Designing an antibody Fv against a cupredoxin-like domain protein from Rickettsieae

Target sequence: MVIKDHKFEPSEIHVHANKRIELIIENLDDSVEEFESRDLKREKIIPAHSTVKIMLPPLKQGSYKFFGEFNEETAQGVIIVE

Starting VH and VL, each numbered sequentially: VH: DVQLQESGPSLVKPSQTLSLTCSVTGDSVTSDIWSWIRKFPGNRLEYMGYVSYSGSTEYNPSLKSRISITRDTSKNQYYLDLNSVTTEDTATYYCANDEMDYWGQGTLVTVSA VL: DIVLTQSPATLSVTPGNSVSLSCRASQSVQKNLHWYQQKSHESPRLLIKYADELQSGIPSRFRGRGRGTRFRLSINSVETEDFGMYFCQQNFELPDTFGGGTKLEIK

The predicted pose of the binder on its target:
Amino acid sequence: MVIKDHKFEPSEIHVHANKRIELIIENLDDSVEEFESRDLKREKIIPAHSTVKIMLPPLKQGSYKFFGEFNEETAQGVIIVE
Amino acid sequence: DVQLQESGPSLVKPSQTLSLTCSVTGDSVTSDIWSWIRKFPGNRLEYMGYVSYSGSTEYNPSLKSRISITRDTSKNQYYLDLNSVTTEDTATYYCANDEMDYWGQGTLVTVSA
Amino acid sequence: DIVLTQSPATLSVTPGNSVSLSCRASQSVQKNLHWYQQKSHESPRLLIKYADELQSGIPSRFRGRGRGTRFRLSINSVETEDFGMYFCQQNFELPDTFGGGTKLEIK
Repeated sequence: MVIKDHKFEPSEIHVHANKRIELIIENLDDSVEEFESRDLKREKIIPAHSTVKIMLPPLKQGSYKFFGEFNEETAQGVIIVE
Repeated sequence: DVQLQESGPSLVKPSQTLSLTCSVTGDSVTSDIWSWIRKFPGNRLEYMGYVSYSGSTEYNPSLKSRISITRDTSKNQYYLDLNSVTTEDTATYYCANDEMDYWGQGTLVTVSA
Repeated sequence: DIVLTQSPATLSVTPGNSVSLSCRASQSVQKNLHWYQQKSHESPRLLIKYADELQSGIPSRFRGRGRGTRFRLSINSVETEDFGMYFCQQNFELPDTFGGGTKLEIK
């Protein structure tokens, strides 16, 4: 997943239930972002022009929203666990 | 159906590197996250770390400077290297998948001069 | 690190009686708390996933419950094959951690 133009691309990610998820985020923008999700109880600062890894616990089936803390209106997404 | 088997030396001298192999059958080493866990005398379990689908690793911070987990997809194996061991590293070492519903039989490694 | 505290450390029981084992987490692990049995000279055996999901092939006398920071494993009518060590484990936050274990032994 990448951050470009203050958006997450892709904004919808499909993963398998009951498996640990390694979420790799590359920020292509000149500005800092923060991955944030209340559903996942995770937040991570992603410096400009950097790549970070966020480890998600095994998740039950469902939809788990996330957003960019510094650009909430444009940087939104969802993880679909199936 | 999935089977895991640890192999390696049972005796290692202090300051040397402990090296173990986990052989995986019934699944591909690239299709899961694969872990190392150890059990100390006195029944204390410690999660050591894993190698992921992509080959990236995460380690217990208590071991981060000494541990390396790698894999060989052609042999369907993954490995533990623990550097600079002391007698406190004496334990039974297990490999397991991420869900920990499949475990190896365990191998006792003794660190002794 | 999330500390898991199991109590009691040892539990003596006569076969046929029921027991309950406790696991407390130092912070919420939601439902990401799993229970294992380990008998002498064996590898750990997964009993319960996600606090209350009984695994295939595990007798129905085993039951898990809990959420957040407080979890219990119950064994109704203990059988002689149930004696051994029981561990809880969390995988909500890295590093995964295990409880110190409860030894279930014959009274």

All structures and binding outcomes here are computational predictions, and none has been measured.

1. What happens with VH D98N in CDR-H3 and VL F92Y in CDR-L3? Result: The pair is predicted to impair binding. One change removes a negative charge and the other adds a hydroxyl, but neither the starting design nor the variant is placed reliably on the target, so contacts offer no explanation.

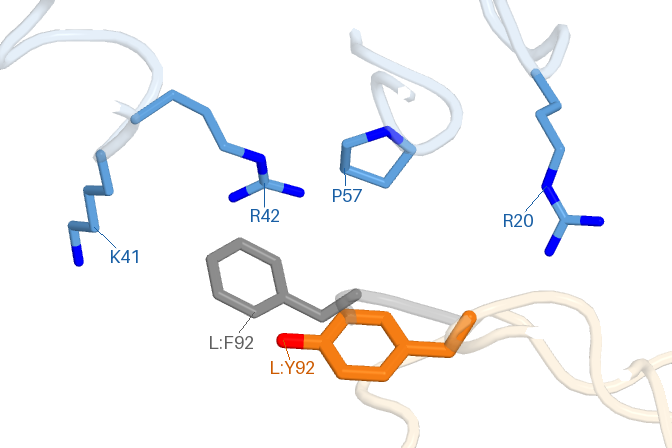
VL F92Y near target R20, K41, R42 and P57, with the old side chain gray, the new one orange and target residues blue. Dashes in these pictures mark polar contacts in a single prediction; some don't hold up in repeat predictions, and the text doesn't count them.

2. What does VL F92Q do on its own? Result: The variant underperforms in silico. A flexible, polar amide replaces the aromatic ring, and the binding position remains too uncertain to say why this hurts.

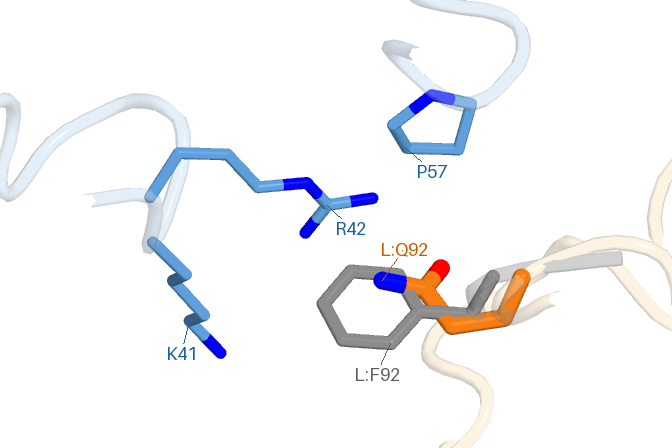
VL F92Q with target K41, R42 and P57.

3. How do VL Y50F in CDR-L2 and VL D96S in CDR-L3 fare together? Result: This variant is less likely to bind, by the model. It sheds a hydroxyl at 50 and a charge at 96, still without a dependable placement. The starting design remains the parent sequence.

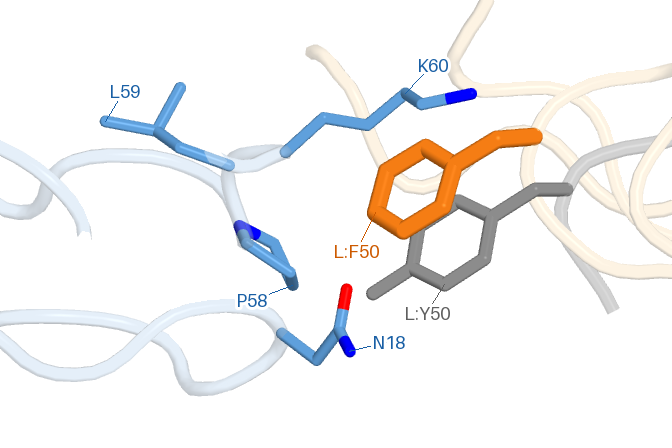
VL Y50F with target N18, P58, L59 and K60.

4. What is the effect of VL D96W? Result: The change is predicted to boost binding, and it enters the parent sequence. The Fv now settles into a defined position, with VL W96 against target M55. A broad indole ring probably suits this nonpolar side chain better than a small, charged aspartate does.

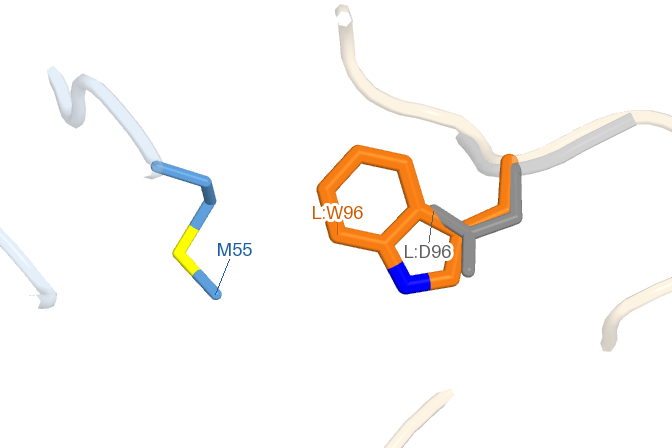
VL D96W with target M55, the old binder laid onto the new pose.

5. What follows from VL N32G in CDR-L1 together with VL Y50R? Result: The modelled interaction gets much weaker. In the parent sequence, VL Y50 rests against target P57 and VL N32 grazes it, whereas the variant has no reliable placement. Aromatic rings pair well with proline, so losing the tyrosine may matter, though the glycine could also be responsible.

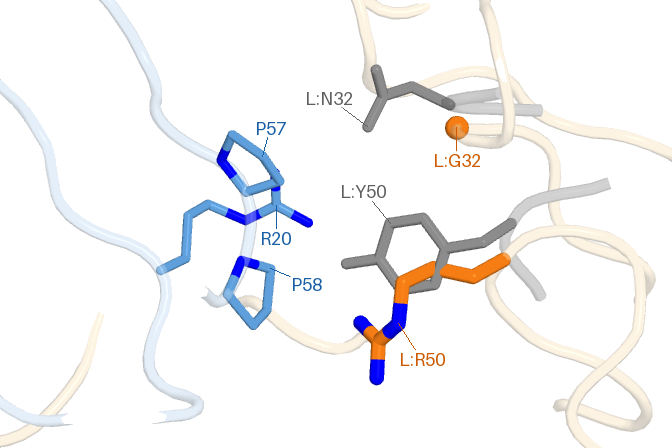
VL N32G and Y50R with target R20, P57 and P58.

6. What does VL F92Q do with VL W96 present? Result: It is predicted to diminish binding. VL F92 lies against target R42 and forms a backbone-mediated hydrogen bond with it. With glutamine, the placement becomes uncertain, suggesting that the ring helps hold the arginine in this sequence context.

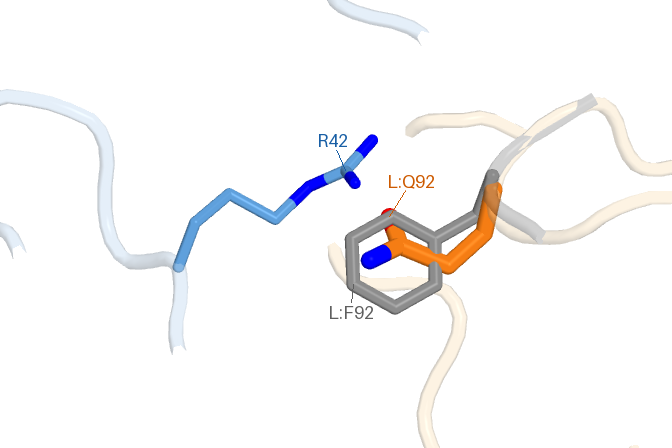
VL F92Q with target R42, the variant laid onto the earlier design's pose.

7. How does VL K31D in CDR-L1 fare? Result: It outperforms the parent sequence in silico and is carried forward. Neither residue at 31 touches the target consistently, but elsewhere VH E99 gains a salt bridge to target R20. The benefit may be electrostatic, since a negative charge replaces a positive one near a surface rich in lysine and arginine.

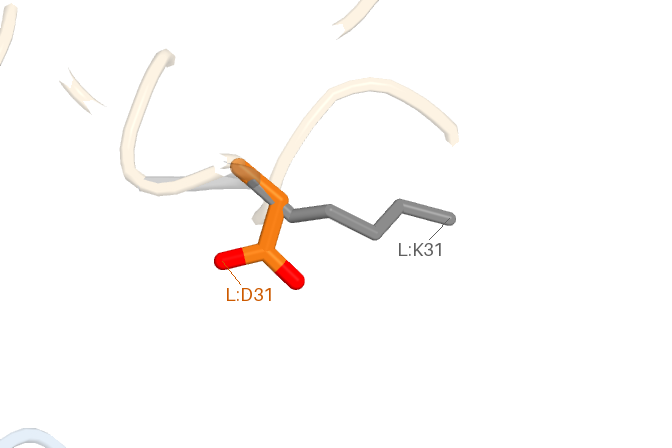
VL K31D, with no target residue close enough to be drawn.

8. What happens when VL N32D accompanies VL F92Q? Result: The pair is predicted to improve binding, and both changes join the parent sequence. VL D32 trades the asparagine's faint contact with target P57 for a salt bridge to target R42. VL Q92 lies against that arginine, as the phenylalanine did, and hydrogen-bonds to it and to the backbone of target K41. VL D31 gains a salt bridge to K41, while VL Q30 loses its hydrogen bond to that residue's backbone. F92Q alone did poorly, so glutamine may need the neighboring acids, although no variant isolates N32D.

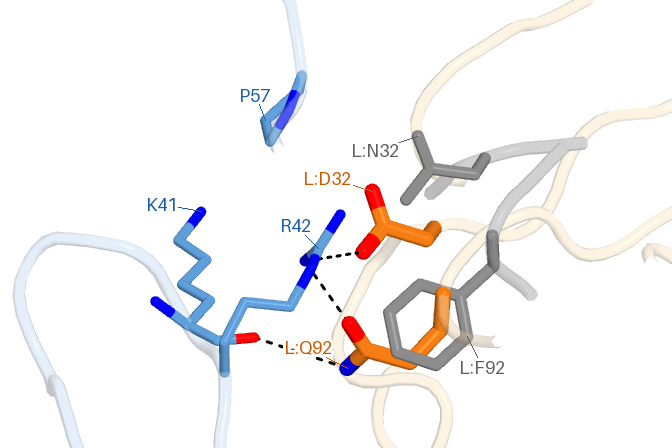
VL N32D and F92Q with target K41, R42 and P57.

9. What does VH Y50L do in CDR-H2? Result: The modelled interaction weakens. VH Y50 hydrogen-bonds to target E22 and K53 and sits against E22 and M55. Leucine only brushes M55, and VL W96 also loses contact with target R20. This partly charged, partly nonpolar patch seems to favor the combined ring and hydroxyl of tyrosine.

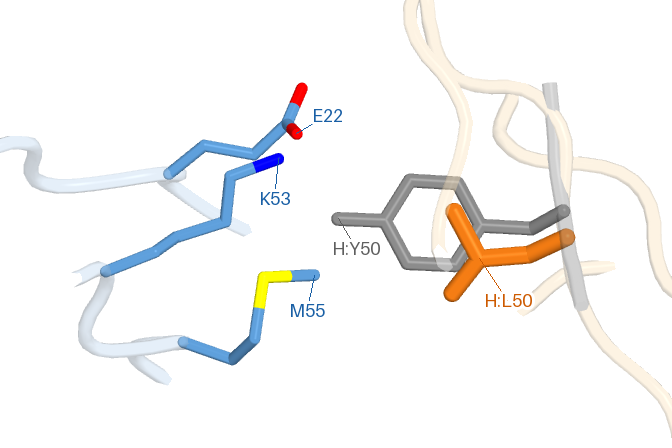
VH Y50L with target E22, K53 and M55.

10. What comes of combining VH Y50I with VL Q92E? Result: The variant is far less likely to bind, by the model, and cannot be positioned reliably. Isoleucine cannot make the tyrosine's hydrogen bonds. Glutamate might seem suited to target R42, but it lacks the amide hydrogen that glutamine can donate to the target K41 backbone. Either change could contribute.

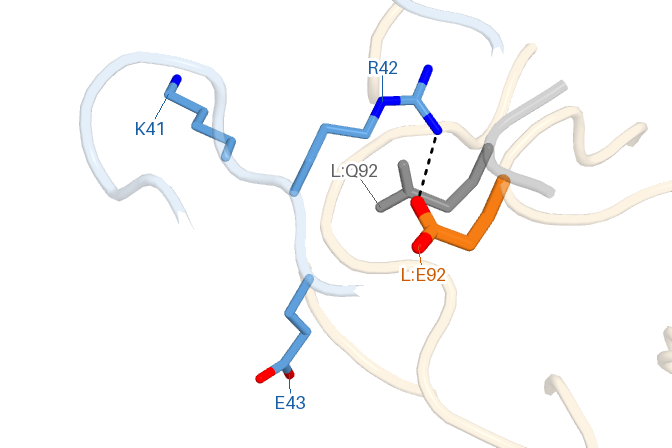
VL Q92E with target K41, R42 and E43.

11. What is the effect of VH E58R in CDR-H2? Result: It is predicted to impair binding severely. VH E58 forms a salt bridge with target K53, and the variant has no settled placement. The charge reversal probably turns that attraction into repulsion.

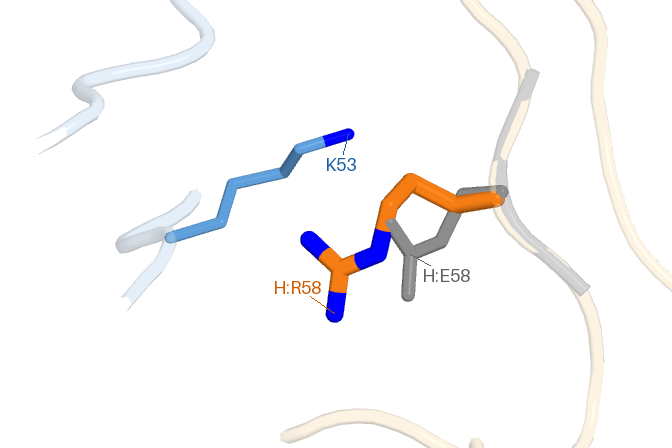
VH E58R with target K53, the variant laid onto the earlier design's pose.

12. How do VH Y50I and VH Y53F, both in CDR-H2, fare together? Result: They underperform by a wide margin in silico, leaving the complex poorly defined. VH Y53 rests against target K19 and hydrogen-bonds to the backbone of target R20. Phenylalanine keeps the ring but lacks the hydroxyl. Because the tyrosine at VH 50 goes too, the cost of Y53F itself is unknown.

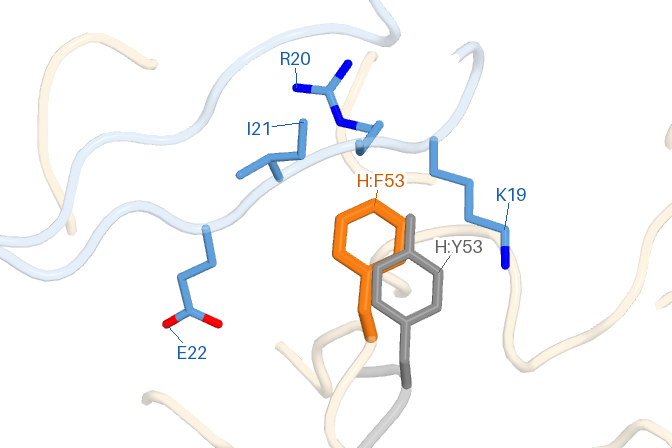
VH Y53F with target K19, R20, I21 and E22.

13. What happens with VH S56K in CDR-H2? Result: The modelled interaction becomes much weaker, with no dependable binding position. VH S56 makes only slight contact with target E22. Lysine could in principle pair with that acid, but it may instead crowd the site or repel nearby target K53. The contacts do not settle this.

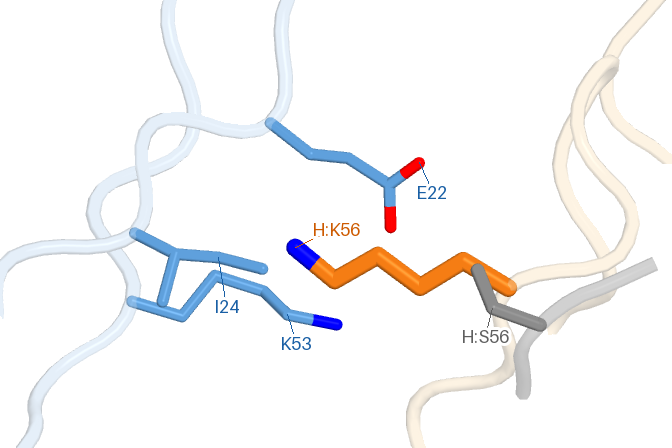
VH S56K with target E22, I24 and K53, the variant laid onto the earlier design's pose.

14. What does VH E99Q do in CDR-H3? Result: Predicted binding is about the same, and the parent sequence keeps E99. The salt bridge to target R20 disappears, and glutamine just skims target P58. That bridge appears dispensable, perhaps because neighboring VH D98 also pairs with R20.

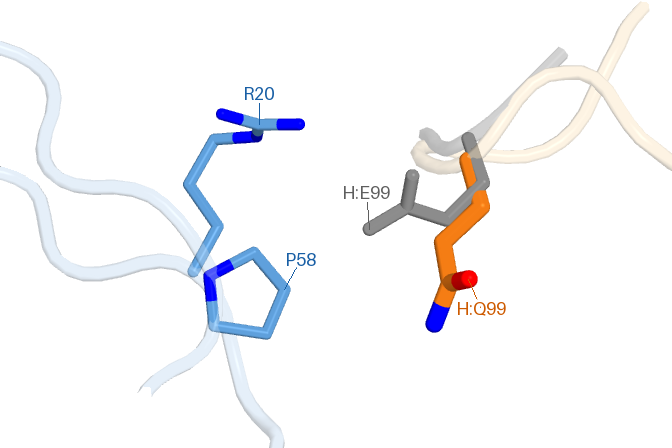
VH E99Q with target R20 and P58.

15. What does VH D98H do in the same loop? Result: It is predicted to diminish binding sharply. VH D98 nestles against target R20 and forms a salt bridge with it, while the histidine variant has no trustworthy placement. A larger, mostly neutral ring probably cannot replace this close charge pairing.

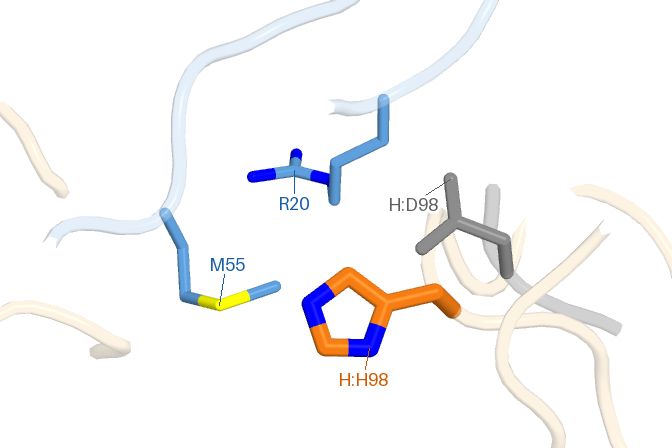
VH D98H with target R20 and M55.

16. What follows from VL Q30W in CDR-L1 together with VL N91R in CDR-L3? Result: This variant is more likely to bind, by the model, and becomes the parent sequence. VL Q30 lay against target K41, and tryptophan covers both K41 and R38, plausibly because its ring suits their long, basic side chains. VL N91 only grazed target R20 and R42. Arginine gains a backbone-mediated hydrogen bond with R42 but brings a like charge close to R20. Neither change can be credited separately.

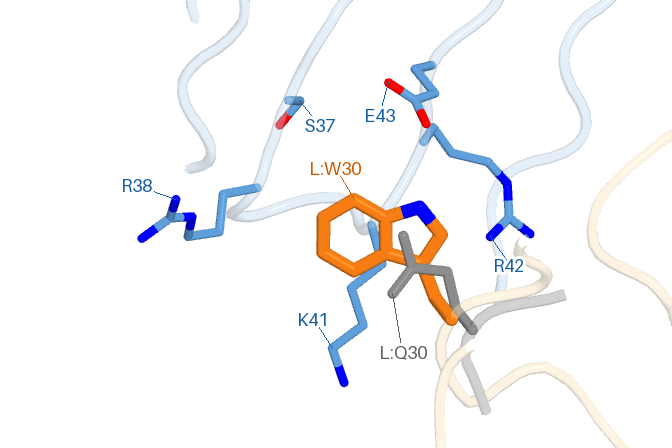
VL Q30W with target S37, R38, K41, R42 and E43.

17. How does VH D98Y fare? Result: It underperforms heavily in silico. The aspartate's close fit and salt bridge with target R20 give way to an uncertain placement. As with histidine, the lost charge, the added bulk or both are likely causes.

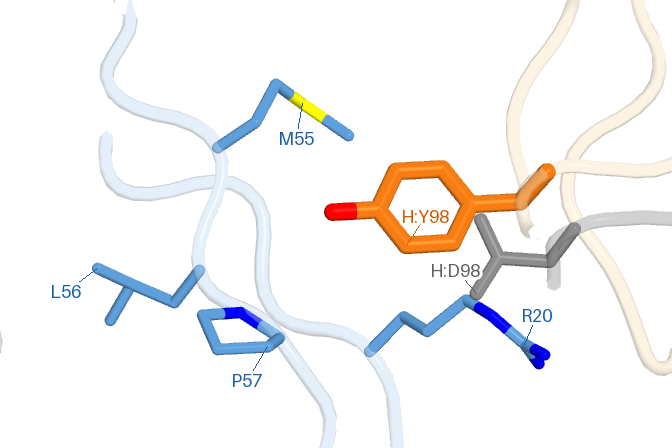
VH D98Y with target R20, M55, L56 and P57.

18. What happens with VH Y50S and VH T57N in CDR-H2? Result: The pair is predicted to impair binding. Serine keeps none of the tyrosine's contacts with target E22, K53 and M55, and asparagine loses the threonine's light touch on K53. VH S52 also loses its hydrogen bond to E22, while VH E58 comes unfavorably close to that acid. A hydroxyl without tyrosine's reach may be insufficient, though T57N could contribute.

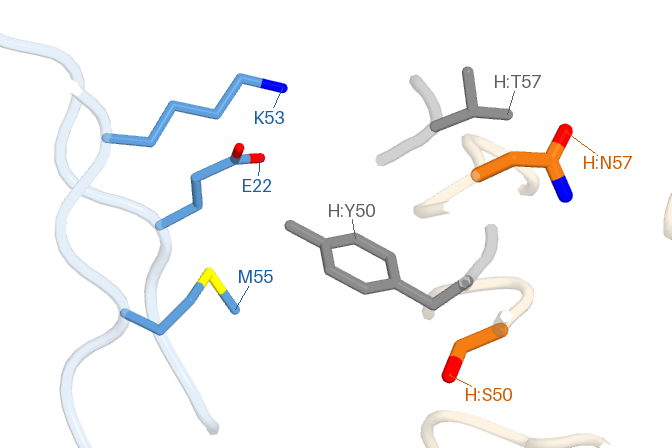
VH Y50S and T57N with target E22, K53 and M55.

The best design overall is variant 16, which carries VL Q30W, K31D, N32D, N91R, F92Q and D96W with an unchanged VH. It is predicted to bind far better than the starting design, with moderate confidence in the modelled interface.

Final sequences: VH: DVQLQESGPSLVKPSQTLSLTCSVTGDSVTSDIWSWIRKFPGNRLEYMGYVSYSGSTEYNPSLKSRISITRDTSKNQYYLDLNSVTTEDTATYYCANDEMDYWGQGTLVTVSA VL: DIVLTQSPATLSVTPGNSVSLSCRASQSVWDDLHWYQQKSHESPRLLIKYADELQSGIPSRFRGRGRGTRFRLSINSVETEDFGMYFCQQRQELPWTFGGGTKLEIK

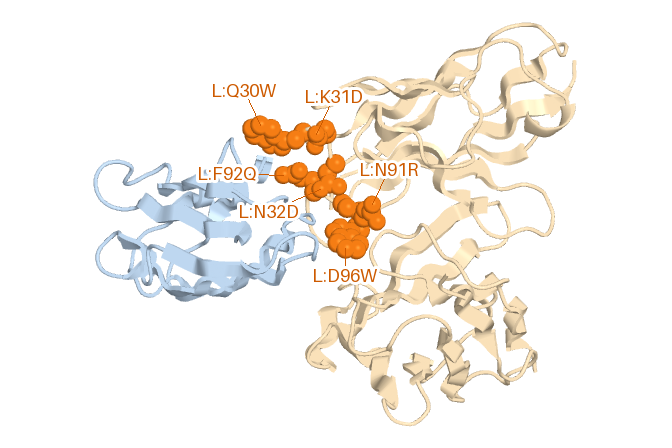
The whole final complex, with the target pale blue, the binder pale orange and the side chains that differ from the start as orange spheres.

Against this target, the predictions favor well-placed acids facing its basic residues. VH D98 pairs with target R20 and VH E58 with target K53, and single changes at either position are very costly in the model. VH E99 is more forgiving. VL D31, D32 and E93 meet target K41, R42 and K44, respectively.

The predictions also favor aromatic side chains: VL W96 against target M55 and R20, and VH Y50 with its ring on M55 and hydrogen bonds to target E22 and K53. With less direct evidence, they support VH Y53 at target K19, VL Y50 at target P57 and VL W30 across target R38 and K41. Glutamine at VL 92 is favored only alongside the CDR-L1 acids.

The changes to avoid, by the model, are rings at VH 98, aliphatic or small side chains at VH 50, and positive charges at VH 56 or 58. Positive charge is not excluded everywhere, since the final design accommodates VL R91 near target R20 and framework VL R67 near target K41.